# Replacements in a minibinder against a YceI-like protein

The target is the lipid/polyisoprenoid-binding YceI-like domain-containing protein from Pontibacter.

Target sequence: MKQKLHPIYLLLLSLLILQNNQAEAQINRTPYTGSNRVLVALEGTESRYEFMSDQMLVRYNRENQQLECILPVSTLVPLHDTIPANMANEVLFEAKYPQLFISMAAPVQEINAGNLSPETMRRTTSIRLQGITNQAVLPVSFITESRSLYFSTSFDLMLDNFQASLPVAYLPLLTGRIFITIDRARLVDLEPR

Starting binder sequence: MTEFERAVAVFRKHVGAEFAARFESLSPQEAYELLKDEDLSEEEDRILGRALRRLMRERRAAA

A model of the two together, with the target as the first chain:
């Protein structure tokens, strides 16, 4: 007796959607945390242009043992009213490159067991900006609090090192140095409590 | 079809052949003043901005 085709397709579709989400969380990577704050400052020739986002996504990828961060560029808002609202989008070419990616090496035993040093440790980090990926060794600290894992890092990058672009309008205004500060971004726990 | 040749072509399109010879010597302010009233596409802006910054970096490294 053949099973009914319609109920099987609905079941398979539902299972496929659920399996994709659950498999990624259970086997290869954690769910993203949201609401992670990042400060981005564009160094100017005469001032500093500061922006903040609270929408950075963070997860752990077990397959390659990377702590993965995704910053939607469009979520950057200026910290001062004198800064043009669209400046970060223009400078980072958001329309073509809507996301900045940061991926930090973190062995799985350090993420699961809380064996991370309380001191800042230097970690190999890949940064993708304007579609171009560079590696740097960056200071990262991890803190376990209330059974949650948090991390913080602060660093600068030079657009020249990415062979990245600045818009012509910003050539006299900006130096091409960008400061990024992540404070207490949250990683979903890999183990059941 | 080099990245530099593409940038010179975009510059010539917007400011004309007379100014195209100045491309390699432009300061940031000069580039802004020549192009501020031009309707650059995002891709054109990216091509010009990257090439001009590369030239400025190379001039500083040579000094």
């Amino acid at each position: 007796m053949k099973q009914k085709l319609h109920p099987i397709y609905l079941l398979l579709l539902s299972l496929l959607i659920l399996q994709n989400n659950q498999a990624e969380a259970q086997i290869n990577r954690t769910p993203y945390t949201g609401s992670n704050r990042v400060l981005v400052a564009l160094e100017g020739t005469e001032s500093r242009y500061e922006f903040m986002s609270d929408q950075m996504l963070v997860r752990y990828n077990r397959e390659n043992q990377q702590l993965e961060c995704i910053l939607p560029v469009s979520t950057l808002v200026p910290l001062h009213d004198t800064i043009p609202a669209n400046m970060a989008n223009e400078v980072l070419f958001e329309a073509k490159y809507p996301q900045l990616f940061i991926s930090m090496a973190a062995p799985v035993q350090e993420i699961n067991a809380g064996n991370l040093s309380p001191e800042t440790m230097r970690r190999t980090t890949s940064i993708r900006l304007q579609g171009i990926t560079n590696q740097a060794v960056l200071p990262v600290s991890f803190i376990t609090e209330s059974r949650s894992l948090y991390f913080s890092t602060s660093f600068d990058l030079m657009l020249d090192n990415f062979q990245a672009s600045l818009p012509v309008a910003y050539l006299p205004l900006l130096t091409g140095r960008i400061f990024i500060t992540i404070d207490r971004a949250r990683l979903v726990d890999l183990e059941p409590r | 079809m080099t990245e530099f040749e593409r940038a010179v072509a975009v510059f010539r399109k917007h400011v004309g052949a007379e100014f195209a010879a100045r491309f390699e010597s432009l300061s940031p302010q000069e580039a802004y003043e020549l192009l501020k009233d031009e309707d650059l596409s995002e891709e054109e802006d990216r091509i010009l901005g990257r090439a001009l910054r590369r030239l400025m970096r190379e001039r500083r490294a040579a000094a």

All structures and binding changes described here are computed predictions, not measurements.

## 1. R46M

For this binder, R46M is predicted to help binding. In binder helix 4, Arg46 lies against target Phe93 and Ser165, close to the like charge of Lys96. Met46 keeps the packing and a backbone hydrogen bond to Ser165, and also reaches target Tyr97, while binder Arg50 gains a backbone hydrogen bond to Ser165. Methionine plausibly relieves repulsion and fits the aromatic patch. This design becomes the running best.

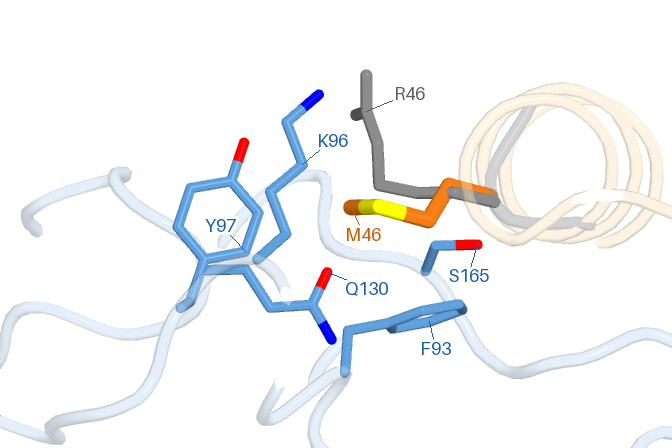
R46M, with the old side chain gray, the new one orange, and target Phe93, Lys96, Tyr97, Gln130 and Ser165 blue. The close-ups each come from a single predicted structure, whose polar contacts are dashed; a bond that most other predictions lack is treated as absent in the text.

## 2. L48F and R50K

Together, L48F and R50K probably impair modelled binding. In helix 4, Phe48 meets target Val168 as leucine does. Lys50 retains the hydrogen bond to the target's Gln163 backbone but trades a backbone hydrogen bond to Ser165 for packing against both residues. Binder Gln29 loses target Pro172. Neither replacement can be blamed alone, and neither is kept.

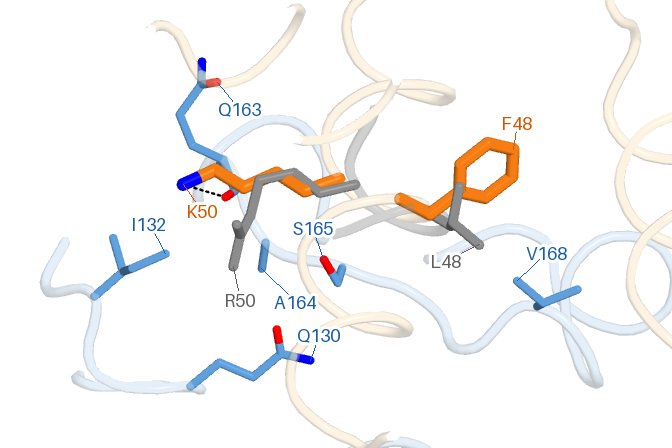
L48F and R50K, with target residues including Gln163, Ser165 and Val168.

## 3. D45S

With D45S, the binder is expected to hold the target less strongly. Asp45, in helix 4, rests against target Pro167 and hydrogen-bonds to the Val168 backbone. Serine only grazes this region and is probably too short to make that bond. Asp45 stays.

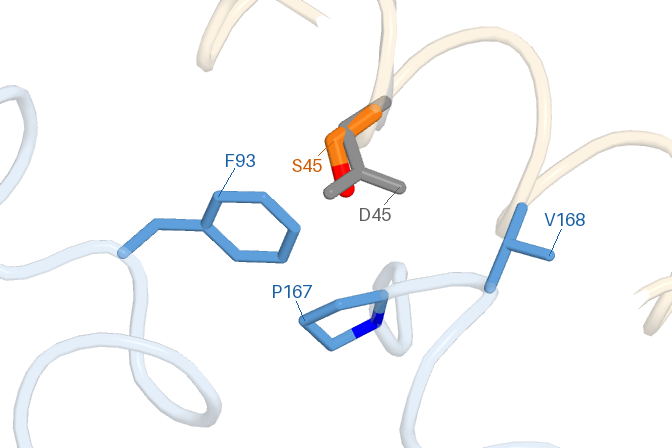
D45S beside target Phe93, Pro167 and Val168.

## 4. D45M

Predicted affinity following D45M turns out far lower. The binder can no longer be placed reliably, so its new contacts are unknown. Methionine lacks the carboxylate that suits the target's Val168 backbone, and its bulk may add a further cost. The replacement is dropped.

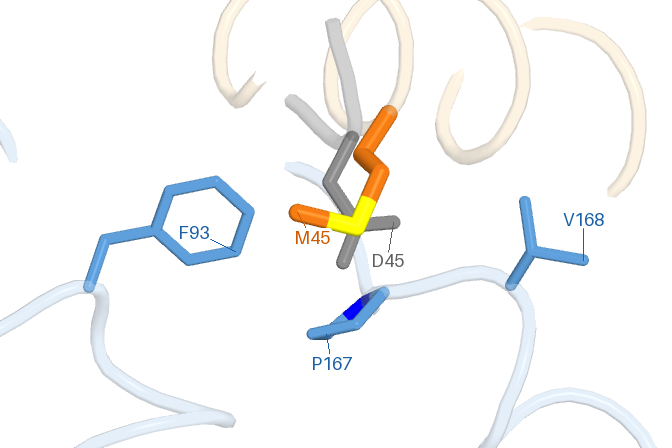
D45M with target Phe93, Pro167 and Val168.

## 5. A31R and L48K

With A31R and L48K, computed affinity sinks far below that of the running best. Ala31, in helix 3, brushes target Val168 and Leu171, and binder Leu48 lies against Val168. The variant has no dependable binding arrangement. Long, charged side chains may suit this nonpolar surface poorly, though either could be responsible. Both are discarded.

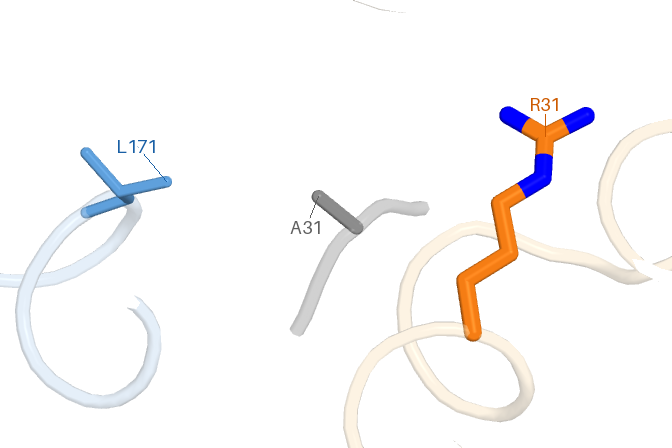
A31R near target Leu171, with the variant overlaid on the earlier design's pose.

## 6. D45A and R53Q

For this binder, D45A with R53Q is predicted to hinder binding greatly. In the running best, Arg53 of helix 4 forms a salt bridge with target Asp160, contacts Leu166 and Leu171, and hydrogen-bonds to the Thr175 backbone. Glutamine removes its charge, while alanine removes the hydrogen-bonding group of binder Asp45. The resulting complex is too uncertain to interpret, and the pair is not kept.

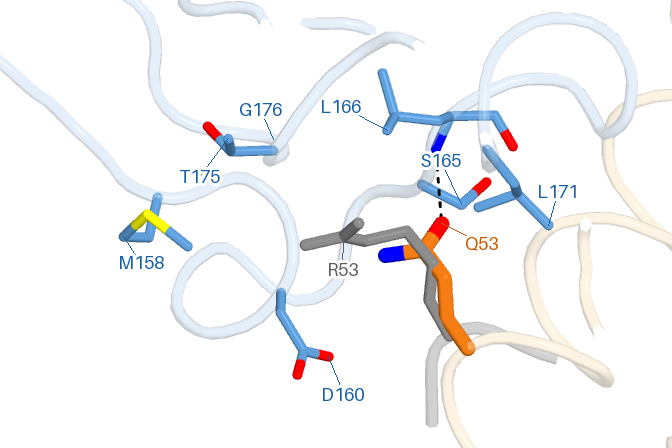
R53Q with target residues including Asp160, Leu166, Leu171 and Thr175.

## 7. P28G

P28G probably improves modelled binding. Pro28, in helix 3, sits against target Leu171, whereas glycine only skims Leu171 and Pro172. The contacts do not explain the gain. Gly28 joins Met46 in the running best.

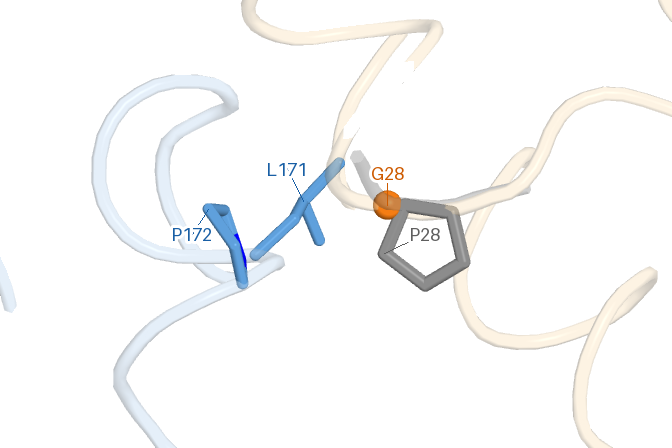
P28G beside target Leu171 and Pro172.

## 8. F4L and E42D

If the binder carries F4L and E42D, it is expected to bind more strongly. Position 4, in helix 1, has no persistent target contact with either side chain. In helix 4, Asp42 touches target Phe93 as glutamate does. Binder Asp45 now also meets Phe93, while binder Arg50 loses its packing and backbone hydrogen bond with target Ser165. The source of the gain is unresolved, and both replacements are carried forward.

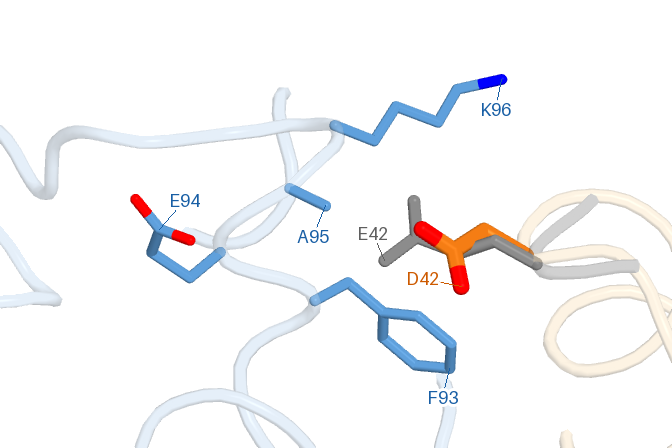
E42D with target Phe93, Glu94, Ala95 and Lys96.

## 9. R12E and I47L

Computed affinity following R12E and I47L turns out higher. Neither position 12 (helix 1) nor position 47 (helix 4) steadily contacts the target, before or after. Binder Arg50 gains packing and a hydrogen bond with target Ser165, and binder Leu48 eases away from target Val168. The effect may be indirect, through the binder's charge or helix packing. Both enter the running best.

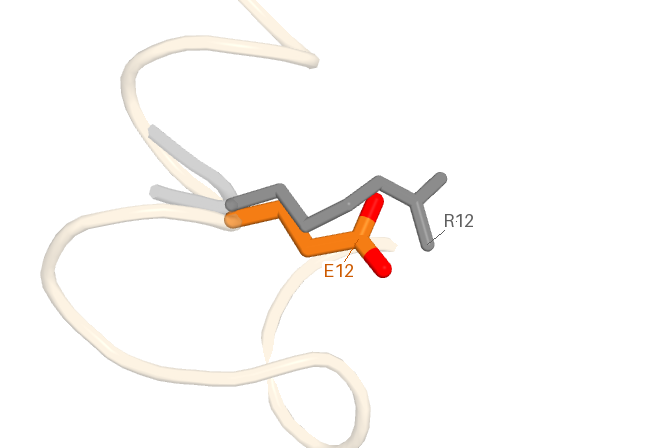
R12E, with no target residue near enough to be drawn.

## 10. A31R

The A31R variant's predicted affinity falls far below that of the running best. Binder Ala31 lies just within reach of target Val168 and Leu171, and with arginine no reliable complex emerges. This replacement is therefore damaging even without L48K, probably because the site cannot accommodate a large, charged group. Ala31 is retained.

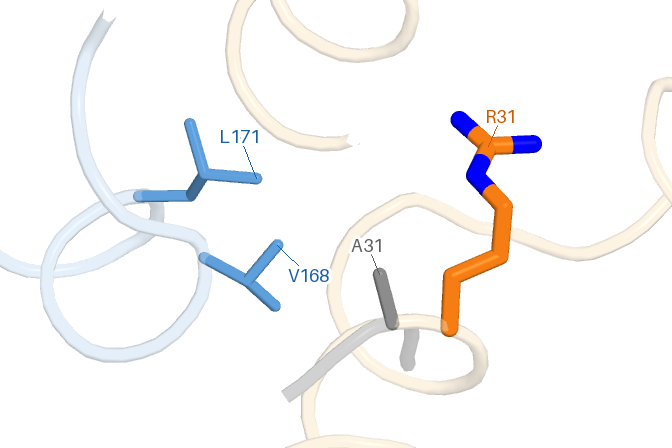
A31R with target Val168 and Leu171.

## 11. L48I

For this binder, L48I greatly hinders predicted binding. Isoleucine makes fuller contact with target Val168 than leucine does, so the contacts do not account for the loss. Branching close to the backbone may disturb helix 4. Leu48 remains.

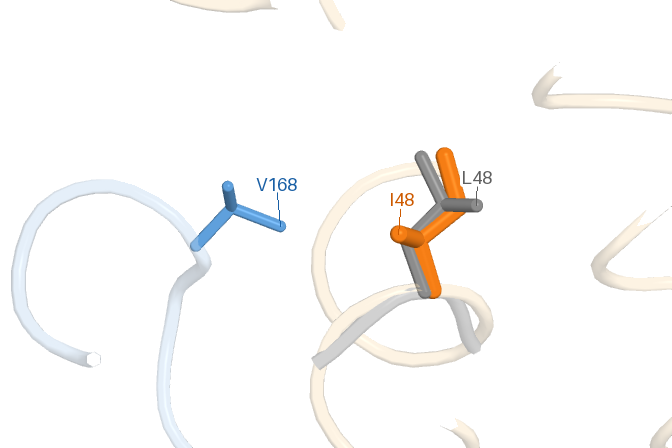
L48I beside target Val168.

## 12. R53I

R53I probably makes little difference to modelled binding. Isoleucine gives up the salt bridge to target Asp160, the Thr175 hydrogen bond and the Leu171 contact, lying instead against Leu159, Asp160, Ser165 and Leu166. Binder Leu40 and Arg50 gain contacts, while Asp42 and Met46 lose some. New packing may offset the lost polar interactions. The running best keeps Arg53.

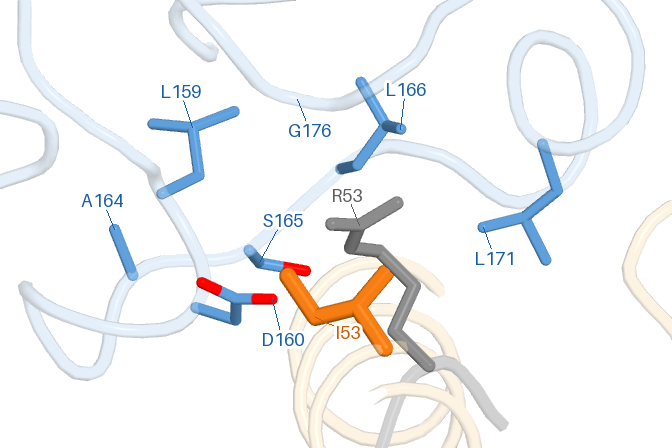
R53I with target residues including Leu159, Asp160, Ser165 and Leu166.

## 13. E43Y and R50L

With E43Y and R50L, the binder is expected to bind much less strongly. Glu43, in helix 4, forms a salt bridge with target Lys96, whereas tyrosine finds no lasting partner. Leu50 touches target Gln163 and bonds to Ser165 through the backbone, but lacks arginine's side-chain hydrogen bond. Binder Met46 also loses target Gln130. Either polar loss could matter, and both replacements are dropped.

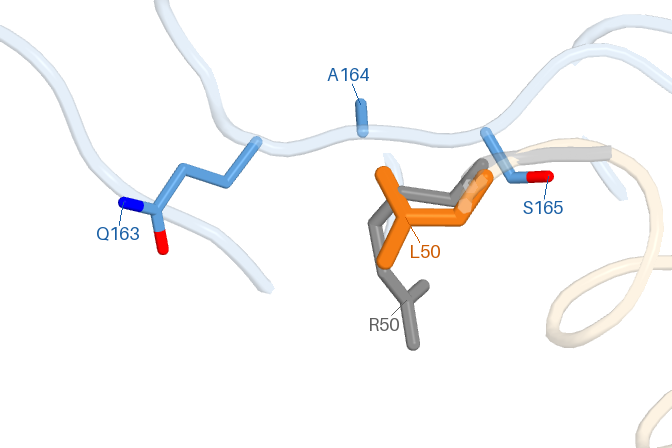
R50L with target Gln163, Ala164 and Ser165.

## 14. D45E and R53V

Predicted affinity following D45E and R53V turns out far lower. Glu45 preserves the hydrogen bond to the target's Val168 backbone but loses Phe93, as does binder Asp42. Val53 touches target Asp160 and Leu166 without arginine's polar bonds. The tolerance of Ile53 casts suspicion on the longer Glu45, although this design does not isolate it. Neither is kept.

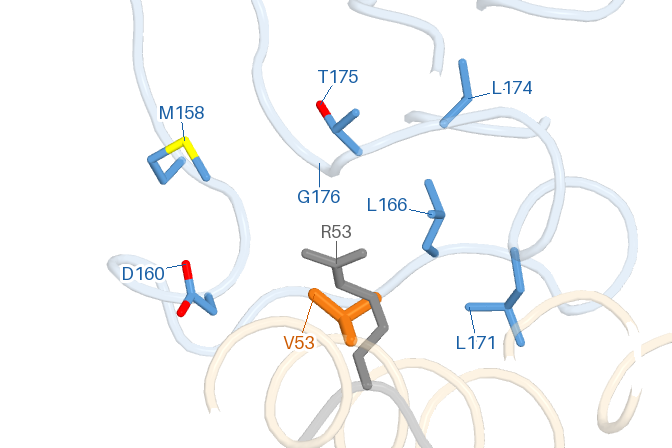
R53V with target residues including Asp160, Leu166, Leu171 and Thr175.

## 15. M46L

The M46L variant's computed affinity sinks far below that of the running best. Binder Met46 spans target Phe93, Tyr97, Gln130 and Ser165. Leucine retains only Phe93 and loses the backbone hydrogen bond to Ser165. Hydrophobicity alone thus seems insufficient, and methionine's unbranched reach probably matters. Met46 stays.

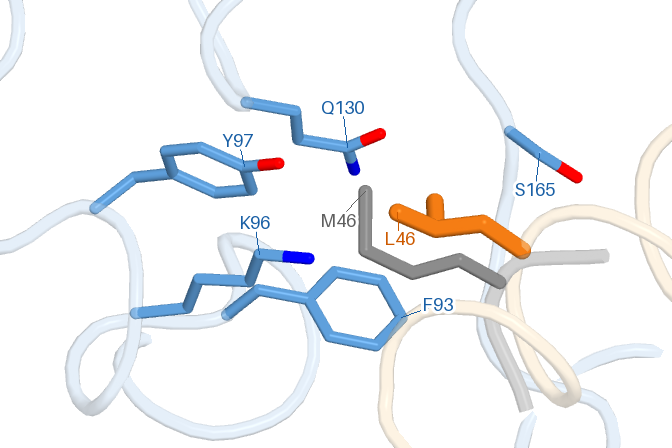
M46L with target Phe93, Lys96, Tyr97, Gln130 and Ser165.

## Final design and target preferences

Design 9 is the overall best. It carries F4L, R12E, P28G, E42D, R46M and I47L, and is predicted to bind far better than the starting binder, with a confidently modelled interface.

Final sequence: MTELERAVAVFEKHVGAEFAARFESLSGQEAYELLKDEDLSDEEDMLLGRALRRLMRERRAAA

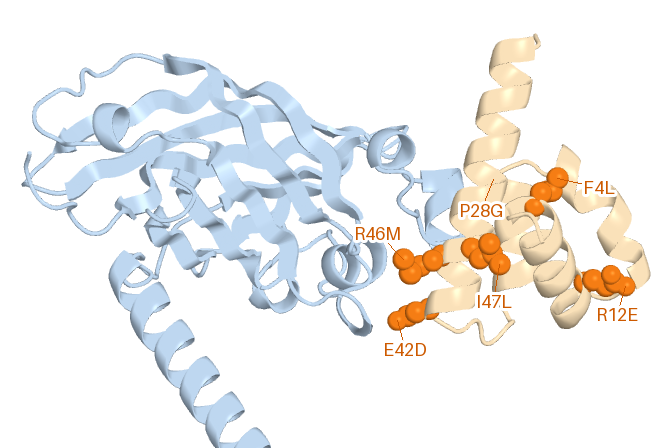
The final complex, with the target pale blue, the binder pale orange and side chains that differ from the start as orange spheres.

The predictions favor an interface carried mainly by binder helix 4. Position 45 prefers aspartate, a short hydrogen-bond acceptor facing the target's Val168 backbone. Position 46 prefers flexible, uncharged methionine against target Phe93 and Tyr97. Binder Glu43 and Arg50 appear worth keeping opposite target Lys96 and Ser165, although that evidence comes from paired replacements. Binder Arg53 and Arg57 pair with target Asp160, yet position 53 also accepts isoleucine.

In helix 3, Gln29, Tyr32 and Leu35 cover target Val168, Ala169 and Pro172, with small residues favored at binder positions 28 and 31. The predictions argue against arginine at 31, serine or methionine at 45, arginine or leucine at 46, and isoleucine at 48.